Substitutions in a nanobody against ribonuclease P protein

The target is the ribonuclease P protein component from Candidatus Firestonebacteria.

Target sequence: MIDSLTSNEVKKLFEKGKRIRGRDISLIIGESGSGHFRFAVLPAKVKPAVKRNAVRRAVREAVRNLREELPKKKTAAIITSEKILKKSKEEILSIVKKMFTESGLL

Starting nanobody, numbered sequentially along the chain: QVQLQESGGGLVQAGGSLRLSCVASGRTSKRYRDVWFRQAPGKERKFVAAIGPRGTDYAESVKGRFTISRDNAKNTVHLQMNSLKPEDTAVYYCHSRDLESSDDYWGKGTQVTVSS

All structures and outcomes here are computed predictions, and none has been tested experimentally.

Trial 1. Asp57Phe, in the binder's CDR2, ranks worse than the starting design, which remains the template for the next substitution. Asp57 rests against Lys97 on a target helix and forms a salt bridge with it. Phenylalanine could lie along the hydrocarbon part of a lysine but cannot pair with its charge. The variant has no reliably modelled binding position, which suggests that the ring does not make up for the salt bridge in this setting.

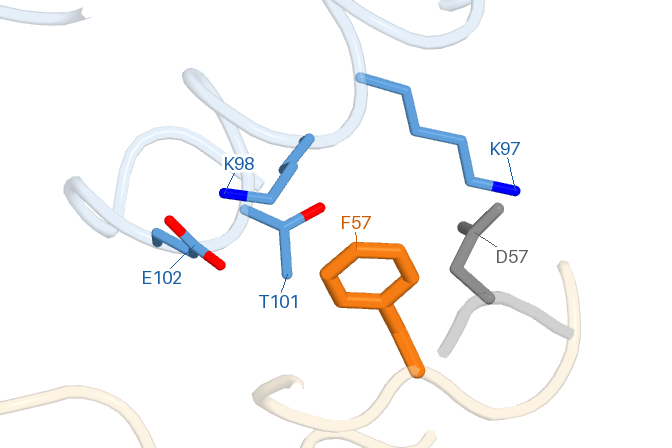
Asp57Phe near target Lys97, Lys98, Thr101 and Glu102, with the old side chain in gray, the new one in orange and the target's residues in blue. Throughout, dashed lines are the polar contacts of just the one model drawn; the text counts only contacts that most of the models share.

Trial 2. Gly52His in CDR2 and Ser102Glu in CDR3 are together predicted to be damaging, and the template is kept. Gly52 only grazes the target's Glu69, while Ser102 hydrogen-bonds to the backbone of target Lys72. Both replacements are larger, and the model cannot place the variant with confidence. Histidine may crowd the space that glycine leaves, or glutamate may reach too far for the serine's backbone contact. The pair does not separate these possibilities.

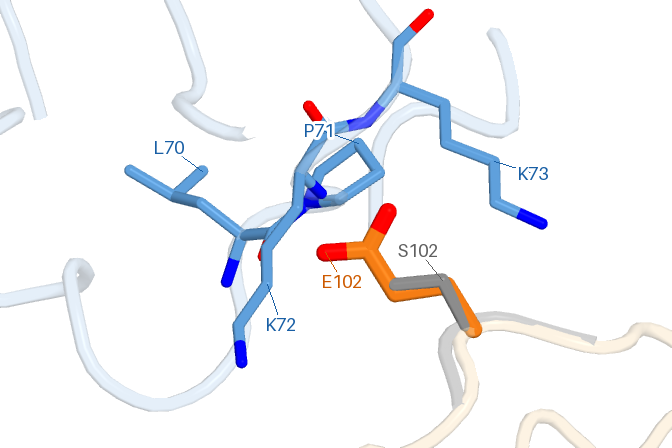
Ser102Glu, with the variant laid onto the earlier design's pose, beside target Leu70, Pro71, Lys72 and Lys73.

Trial 3. Pro53Arg with Arg54Met, both in CDR2, is predicted to be tolerated, ranking about level with the template, which stays in place. Pro53 lies against the target's Glu69. Arg53 instead forms a salt bridge with target Glu68 and a hydrogen bond from its own backbone to Glu69. Met54 gives up the arginine's hydrogen bond to the backbone of target Asn65, but still touches Asn65 and Glu69 and keeps its backbone bond to Glu69. It also reaches target Leu66 and makes a backbone bond to Lys97. The positive charge in effect moves along by one residue, and gains and losses seem to cancel.

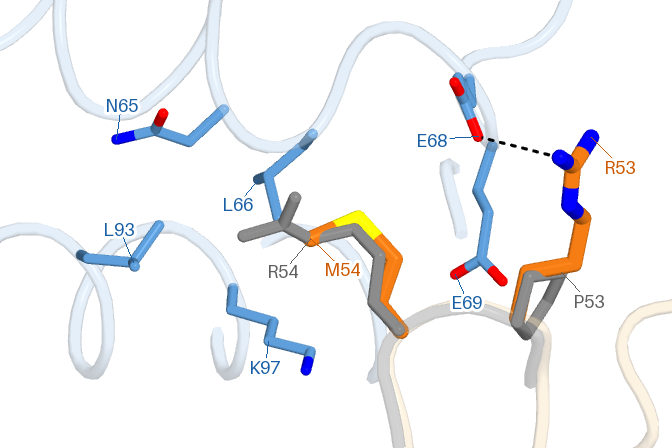
Pro53Arg and Arg54Met with target Asn65, Leu66, Glu68, Glu69, Leu93 and Lys97.

Trial 4. With Leu99Pro in CDR3, the design ranks worse and is set aside. Leu99 sits against the target's Glu69, and no dependable arrangement of the complex emerges once it is replaced. Proline has less reach than leucine and restricts the backbone, so it may remove that contact, reshape CDR3, or both.

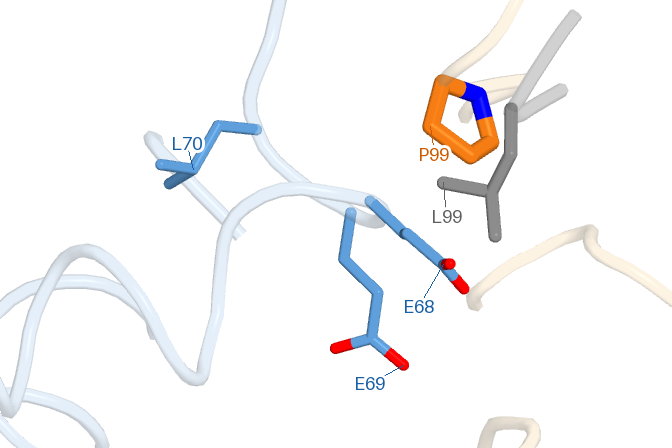
Leu99Pro beside target Glu68, Glu69 and Leu70.

Trial 5. Gly52Lys, in CDR2, is predicted to be damaging, leaving the template unchanged. Gly52 lies just within reach of the target's Glu69, so a lysine might seem well placed for a salt bridge, yet the variant's placement on the target is uncertain. As with the histidine in trial 2, a large side chain may not fit here, or the loop may need the backbone freedom of glycine.

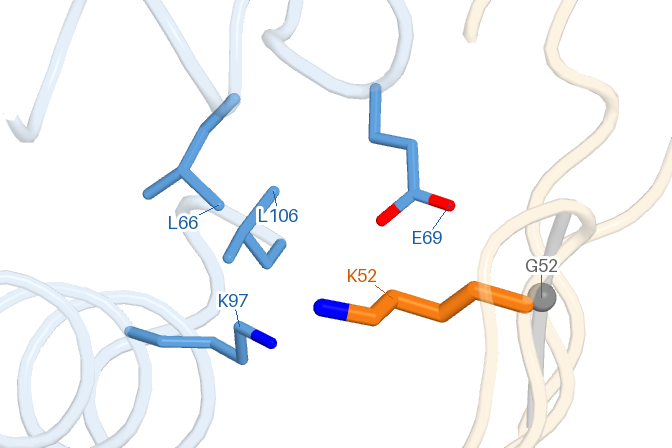
Gly52Lys, with the variant laid onto the earlier design's pose, near target Leu66, Glu69, Lys97 and Leu106.

Trial 6. The combination of Arg31Tyr in CDR1 and Arg54His in CDR2 ranks worse and is not kept. In the template, Arg31 hydrogen-bonds to the backbone of target Glu68. Arg54 bonds to the backbone of target Asn65, lies against Asn65 and Glu69, and bonds to Glu69 through its own backbone. The variant yields no trustworthy complex. Trading flexible, positive side chains for rings may suit this acidic stretch of the target poorly, though neither substitution can be blamed individually.

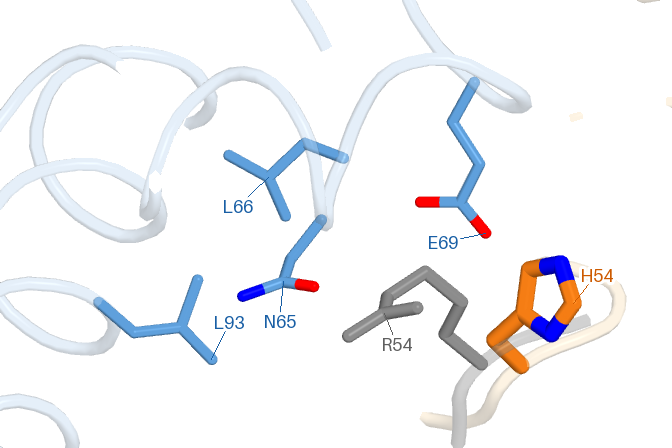
Arg54His with target Asn65, Leu66, Glu69 and Leu93.

Trial 7. Ser102Asp, in CDR3, ranks far better and gives the new template. Where serine bonds only to the backbone of target Lys72, aspartate hydrogen-bonds to the backbone of both Lys72 and Lys73 and nestles against Pro71 and Lys73. A short carboxylate is well suited to accepting hydrogen bonds from a loop's exposed backbone amides, and the lysines probably make its charge welcome. Elsewhere, the binder's Arg97 loses its bond to the backbone of target Gly104, a cost that appears to be easily outweighed.

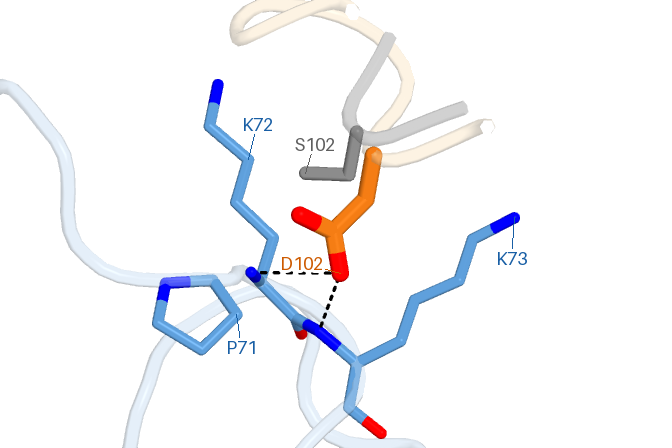
Ser102Asp with target Pro71, Lys72 and Lys73.

Trial 8. Lys30Ser, in CDR1, is predicted to be tolerated, with essentially no change in rank, and is not carried forward. Neither the lysine nor the serine makes a lasting contact with the target, which probably explains why the length and charge of this side chain matter so little.

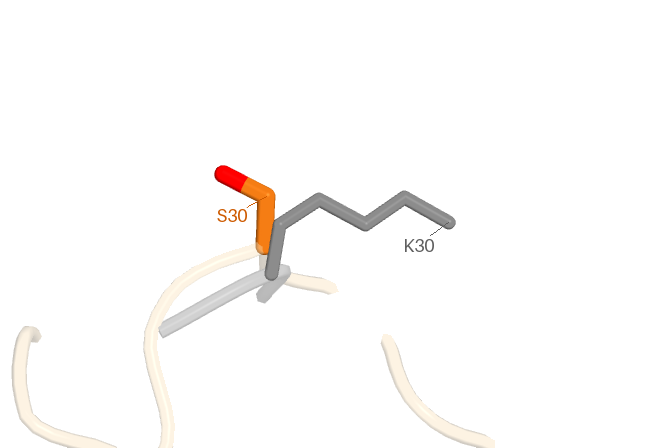
Lys30Ser, with no target residue close enough to be drawn.

Trial 9. Pro53Ile and Arg54Lys in CDR2 leave the ranking about the same, so the template is retained. Ile53 extends the proline's contact with target Glu69 to Glu68 and adds a backbone hydrogen bond to Glu69, using an amide hydrogen that proline lacks. Lys54 keeps only its own backbone bond to Glu69. It loses the arginine's bond to the backbone of target Asn65 and its packing against Leu66 and Glu69, and it no longer puts a like charge close to target Lys97. A gain at position 53 may be offset by a loss at 54.

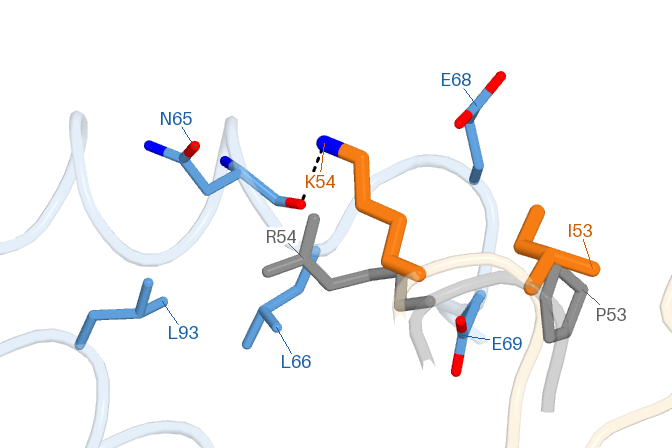
Pro53Ile and Arg54Lys with target Asn65, Leu66, Glu68, Glu69 and Leu93.

Trial 10. Arg97Ser together with Asp103Pro, both in CDR3, ranks far worse and is dropped. The binder's Arg97 hydrogen-bonds to the backbone of target Glu69 and lies against Leu106, the target's last residue, while the binder's Asp103 forms a salt bridge with target Lys73. The variant has no well-defined position on the target. Serine is probably too short to span the arginine's contacts, and proline removes a charge while stiffening the loop, so either could account for the result.

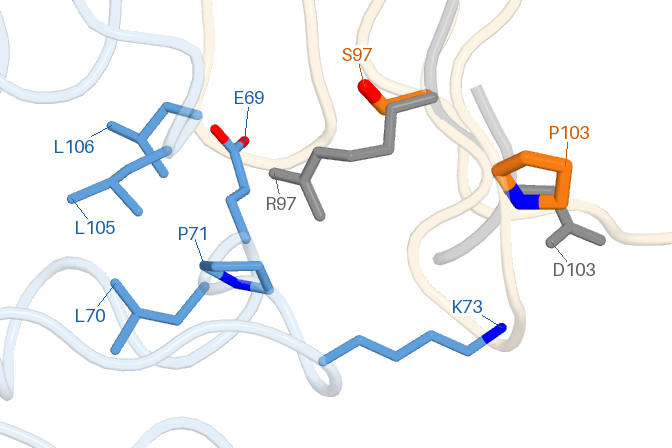
Arg97Ser and Asp103Pro, with the variant laid onto the earlier design's pose, near target Glu69, Leu70, Pro71, Lys73, Leu105 and Leu106.

Trial 11. Asp57Phe, now made in the template carrying Asp102, is predicted to be strongly damaging and is not adopted. The binder again gives up its salt bridge to target Lys97, and again the model finds no convincing way to dock it. The added CDR3 contacts are evidently not enough to accommodate phenylalanine with the rest of CDR2 unchanged.

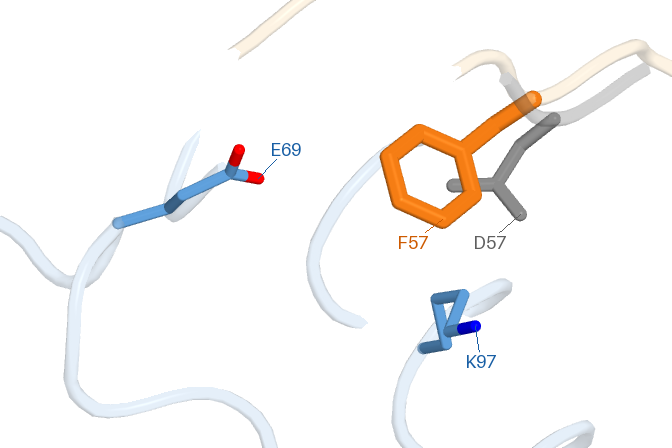
Asp57Phe with target Glu69 and Lys97.

Trial 12. Predicted affinity falls sharply with Asp102Trp in CDR3, and the template stands. Asp102 fits against target Pro71 and Lys73 and bonds to the backbone of Lys72 and Lys73. Tryptophan is much bulkier, has no negative charge and cannot accept those hydrogen bonds. The variant's binding position is unresolved, consistent with a site that prefers a small hydrogen-bond acceptor.

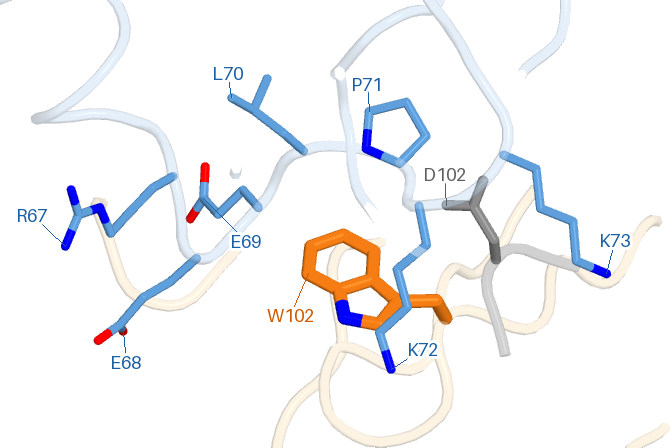
Asp102Trp beside the target stretch from Arg67 to Lys73.

Trial 13. Arg54Lys in CDR2 with Arg97Glu in CDR3 ranks far worse, so neither is kept. The substitutions remove the side chains that bond to the backbone of target Asn65 and Glu69, respectively, and no reliable complex is predicted. Lys54 is tolerated alongside Ile53 in trial 9, which makes Glu97 the likelier cause, although it is not tested alone. Glutamate cannot donate the arginine's hydrogen bond, and it would bring a negative charge toward the target's Glu69.

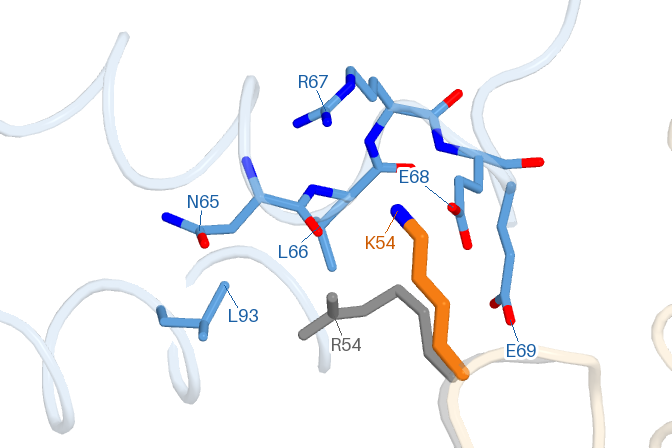
Arg54Lys, with the variant laid onto the earlier design's pose, near target Asn65, Leu66, Arg67, Glu68, Glu69 and Leu93.

Trial 14. Pro53Leu with Asp57Phe, both in CDR2, is predicted to be advantageous, and this variant becomes the template. Leu53 lies against target Glu68 as well as Glu69 and adds a backbone hydrogen bond to Glu69. Phe57 exchanges the salt bridge to target Lys97 for a broader contact along the helix, over Ser94, Lys97 and Lys98. The binder's Arg54 meanwhile stops packing against Glu69. This design differs from that of trial 11 only by Leu53, so the ring's effect depends on position 53. Replacing proline may let CDR2 settle in a way that seats the phenylalanine. Leu53 is not tried alone, so how much Phe57 adds is unknown.

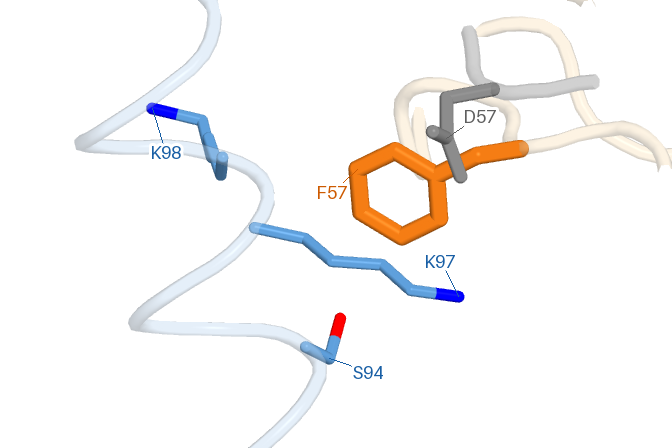
Asp57Phe with target Ser94, Lys97 and Lys98.

Trial 15. Phe57Leu in CDR2 and Asp102Asn in CDR3 together rank far worse, and the template is unchanged. Phe57 covers target Ser94, Lys97 and Lys98, while Asp102 sits against target Pro71, Lys72 and Lys73 and bonds to the backbone of the latter two. Both substitutions look conservative, yet the model no longer settles on a binding position. Leucine offers a smaller surface than the flat ring, and asparagine loses the charge and turns an acceptor into a donor. Either difference could be responsible.

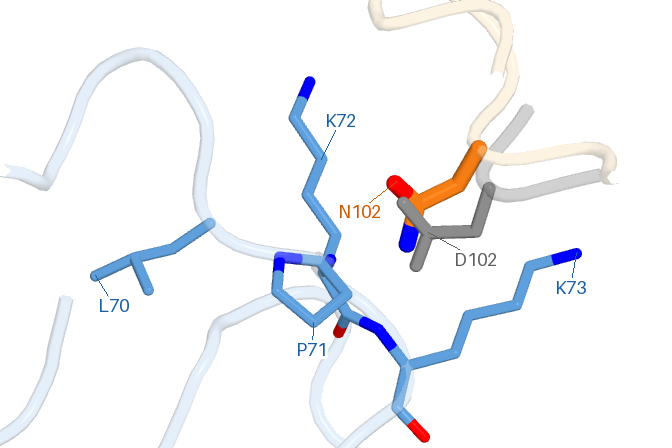
Asp102Asn with target Leu70, Pro71, Lys72 and Lys73.

Trial 16. Phe57Trp, in CDR2, ranks worse and is not taken up. Tryptophan keeps the contact with target Lys97 but leaves Ser94 and Lys98, reaching Leu106 and hydrogen-bonding to Thr101 instead. The binder's Arg33 loses both its own hydrogen bond to Thr101 and its salt bridge with target Glu69. The binder's Arg31 and Arg97 gain bonds to the backbone of target Glu68 and Gly104, respectively, but these apparently do not compensate. The larger ring seems to compete with Arg33 for the same part of the target.

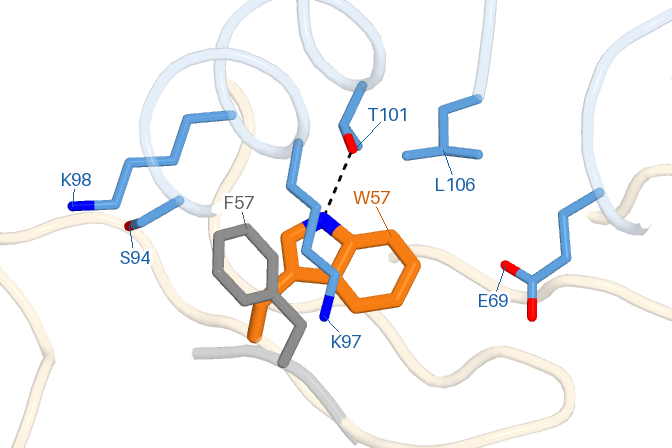
Phe57Trp with target Glu69, Ser94, Lys97, Lys98, Thr101 and Leu106.

The best design overall comes from trial 14 and carries Pro53Leu, Asp57Phe and Ser102Asp. It ranks far better than the starting design, and its interface is predicted with moderate confidence.

Final sequence: QVQLQESGGGLVQAGGSLRLSCVASGRTSKRYRDVWFRQAPGKERKFVAAIGLRGTFYAESVKGRFTISRDNAKNTVHLQMNSLKPEDTAVYYCHSRDLESDDDYWGKGTQVTVSS

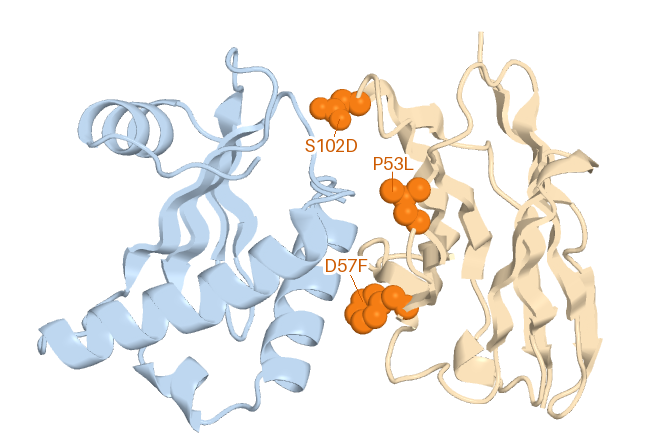
The whole final complex, with the target in pale blue, the binder in pale orange and the side chains that differ from the start as orange spheres.

The predictions favor a binder that holds both the target's Glu68 to Lys73 loop and its Ser94 to Glu102 helix. At the loop's basic end, the clearest preference is for aspartate at binder position 102, where a short, negative side chain bonds to the backbone of Lys72 and Lys73. The binder's Glu100 and Ser101 also engage these lysines. At the acidic end, the final design uses arginines: Arg33 pairs with target Glu69, Arg54 pairs with Glu68, and Arg97 bonds to the Glu69 backbone. The binder's Leu53 and Leu99 supply nonpolar contact, and position 53 offers a backbone hydrogen bond once proline is gone.

On the helix, the predictions favor phenylalanine at binder position 57 when Leu53 accompanies it, and otherwise the original aspartate paired with target Lys97. The binder's Val35, Phe37 and Phe47, never varied, gather around target Thr101. Binder position 30 appears permissive, and 54 accepts methionine or lysine alongside a change at 53. The predictions argue against large side chains at binder position 52, proline at 99, tryptophan at 57 or 102, and Phe57 with Pro53. Replacing the binder's Arg97, or putting glutamate or asparagine at 102, also looks unfavorable, though these changes are seen only in combination with others.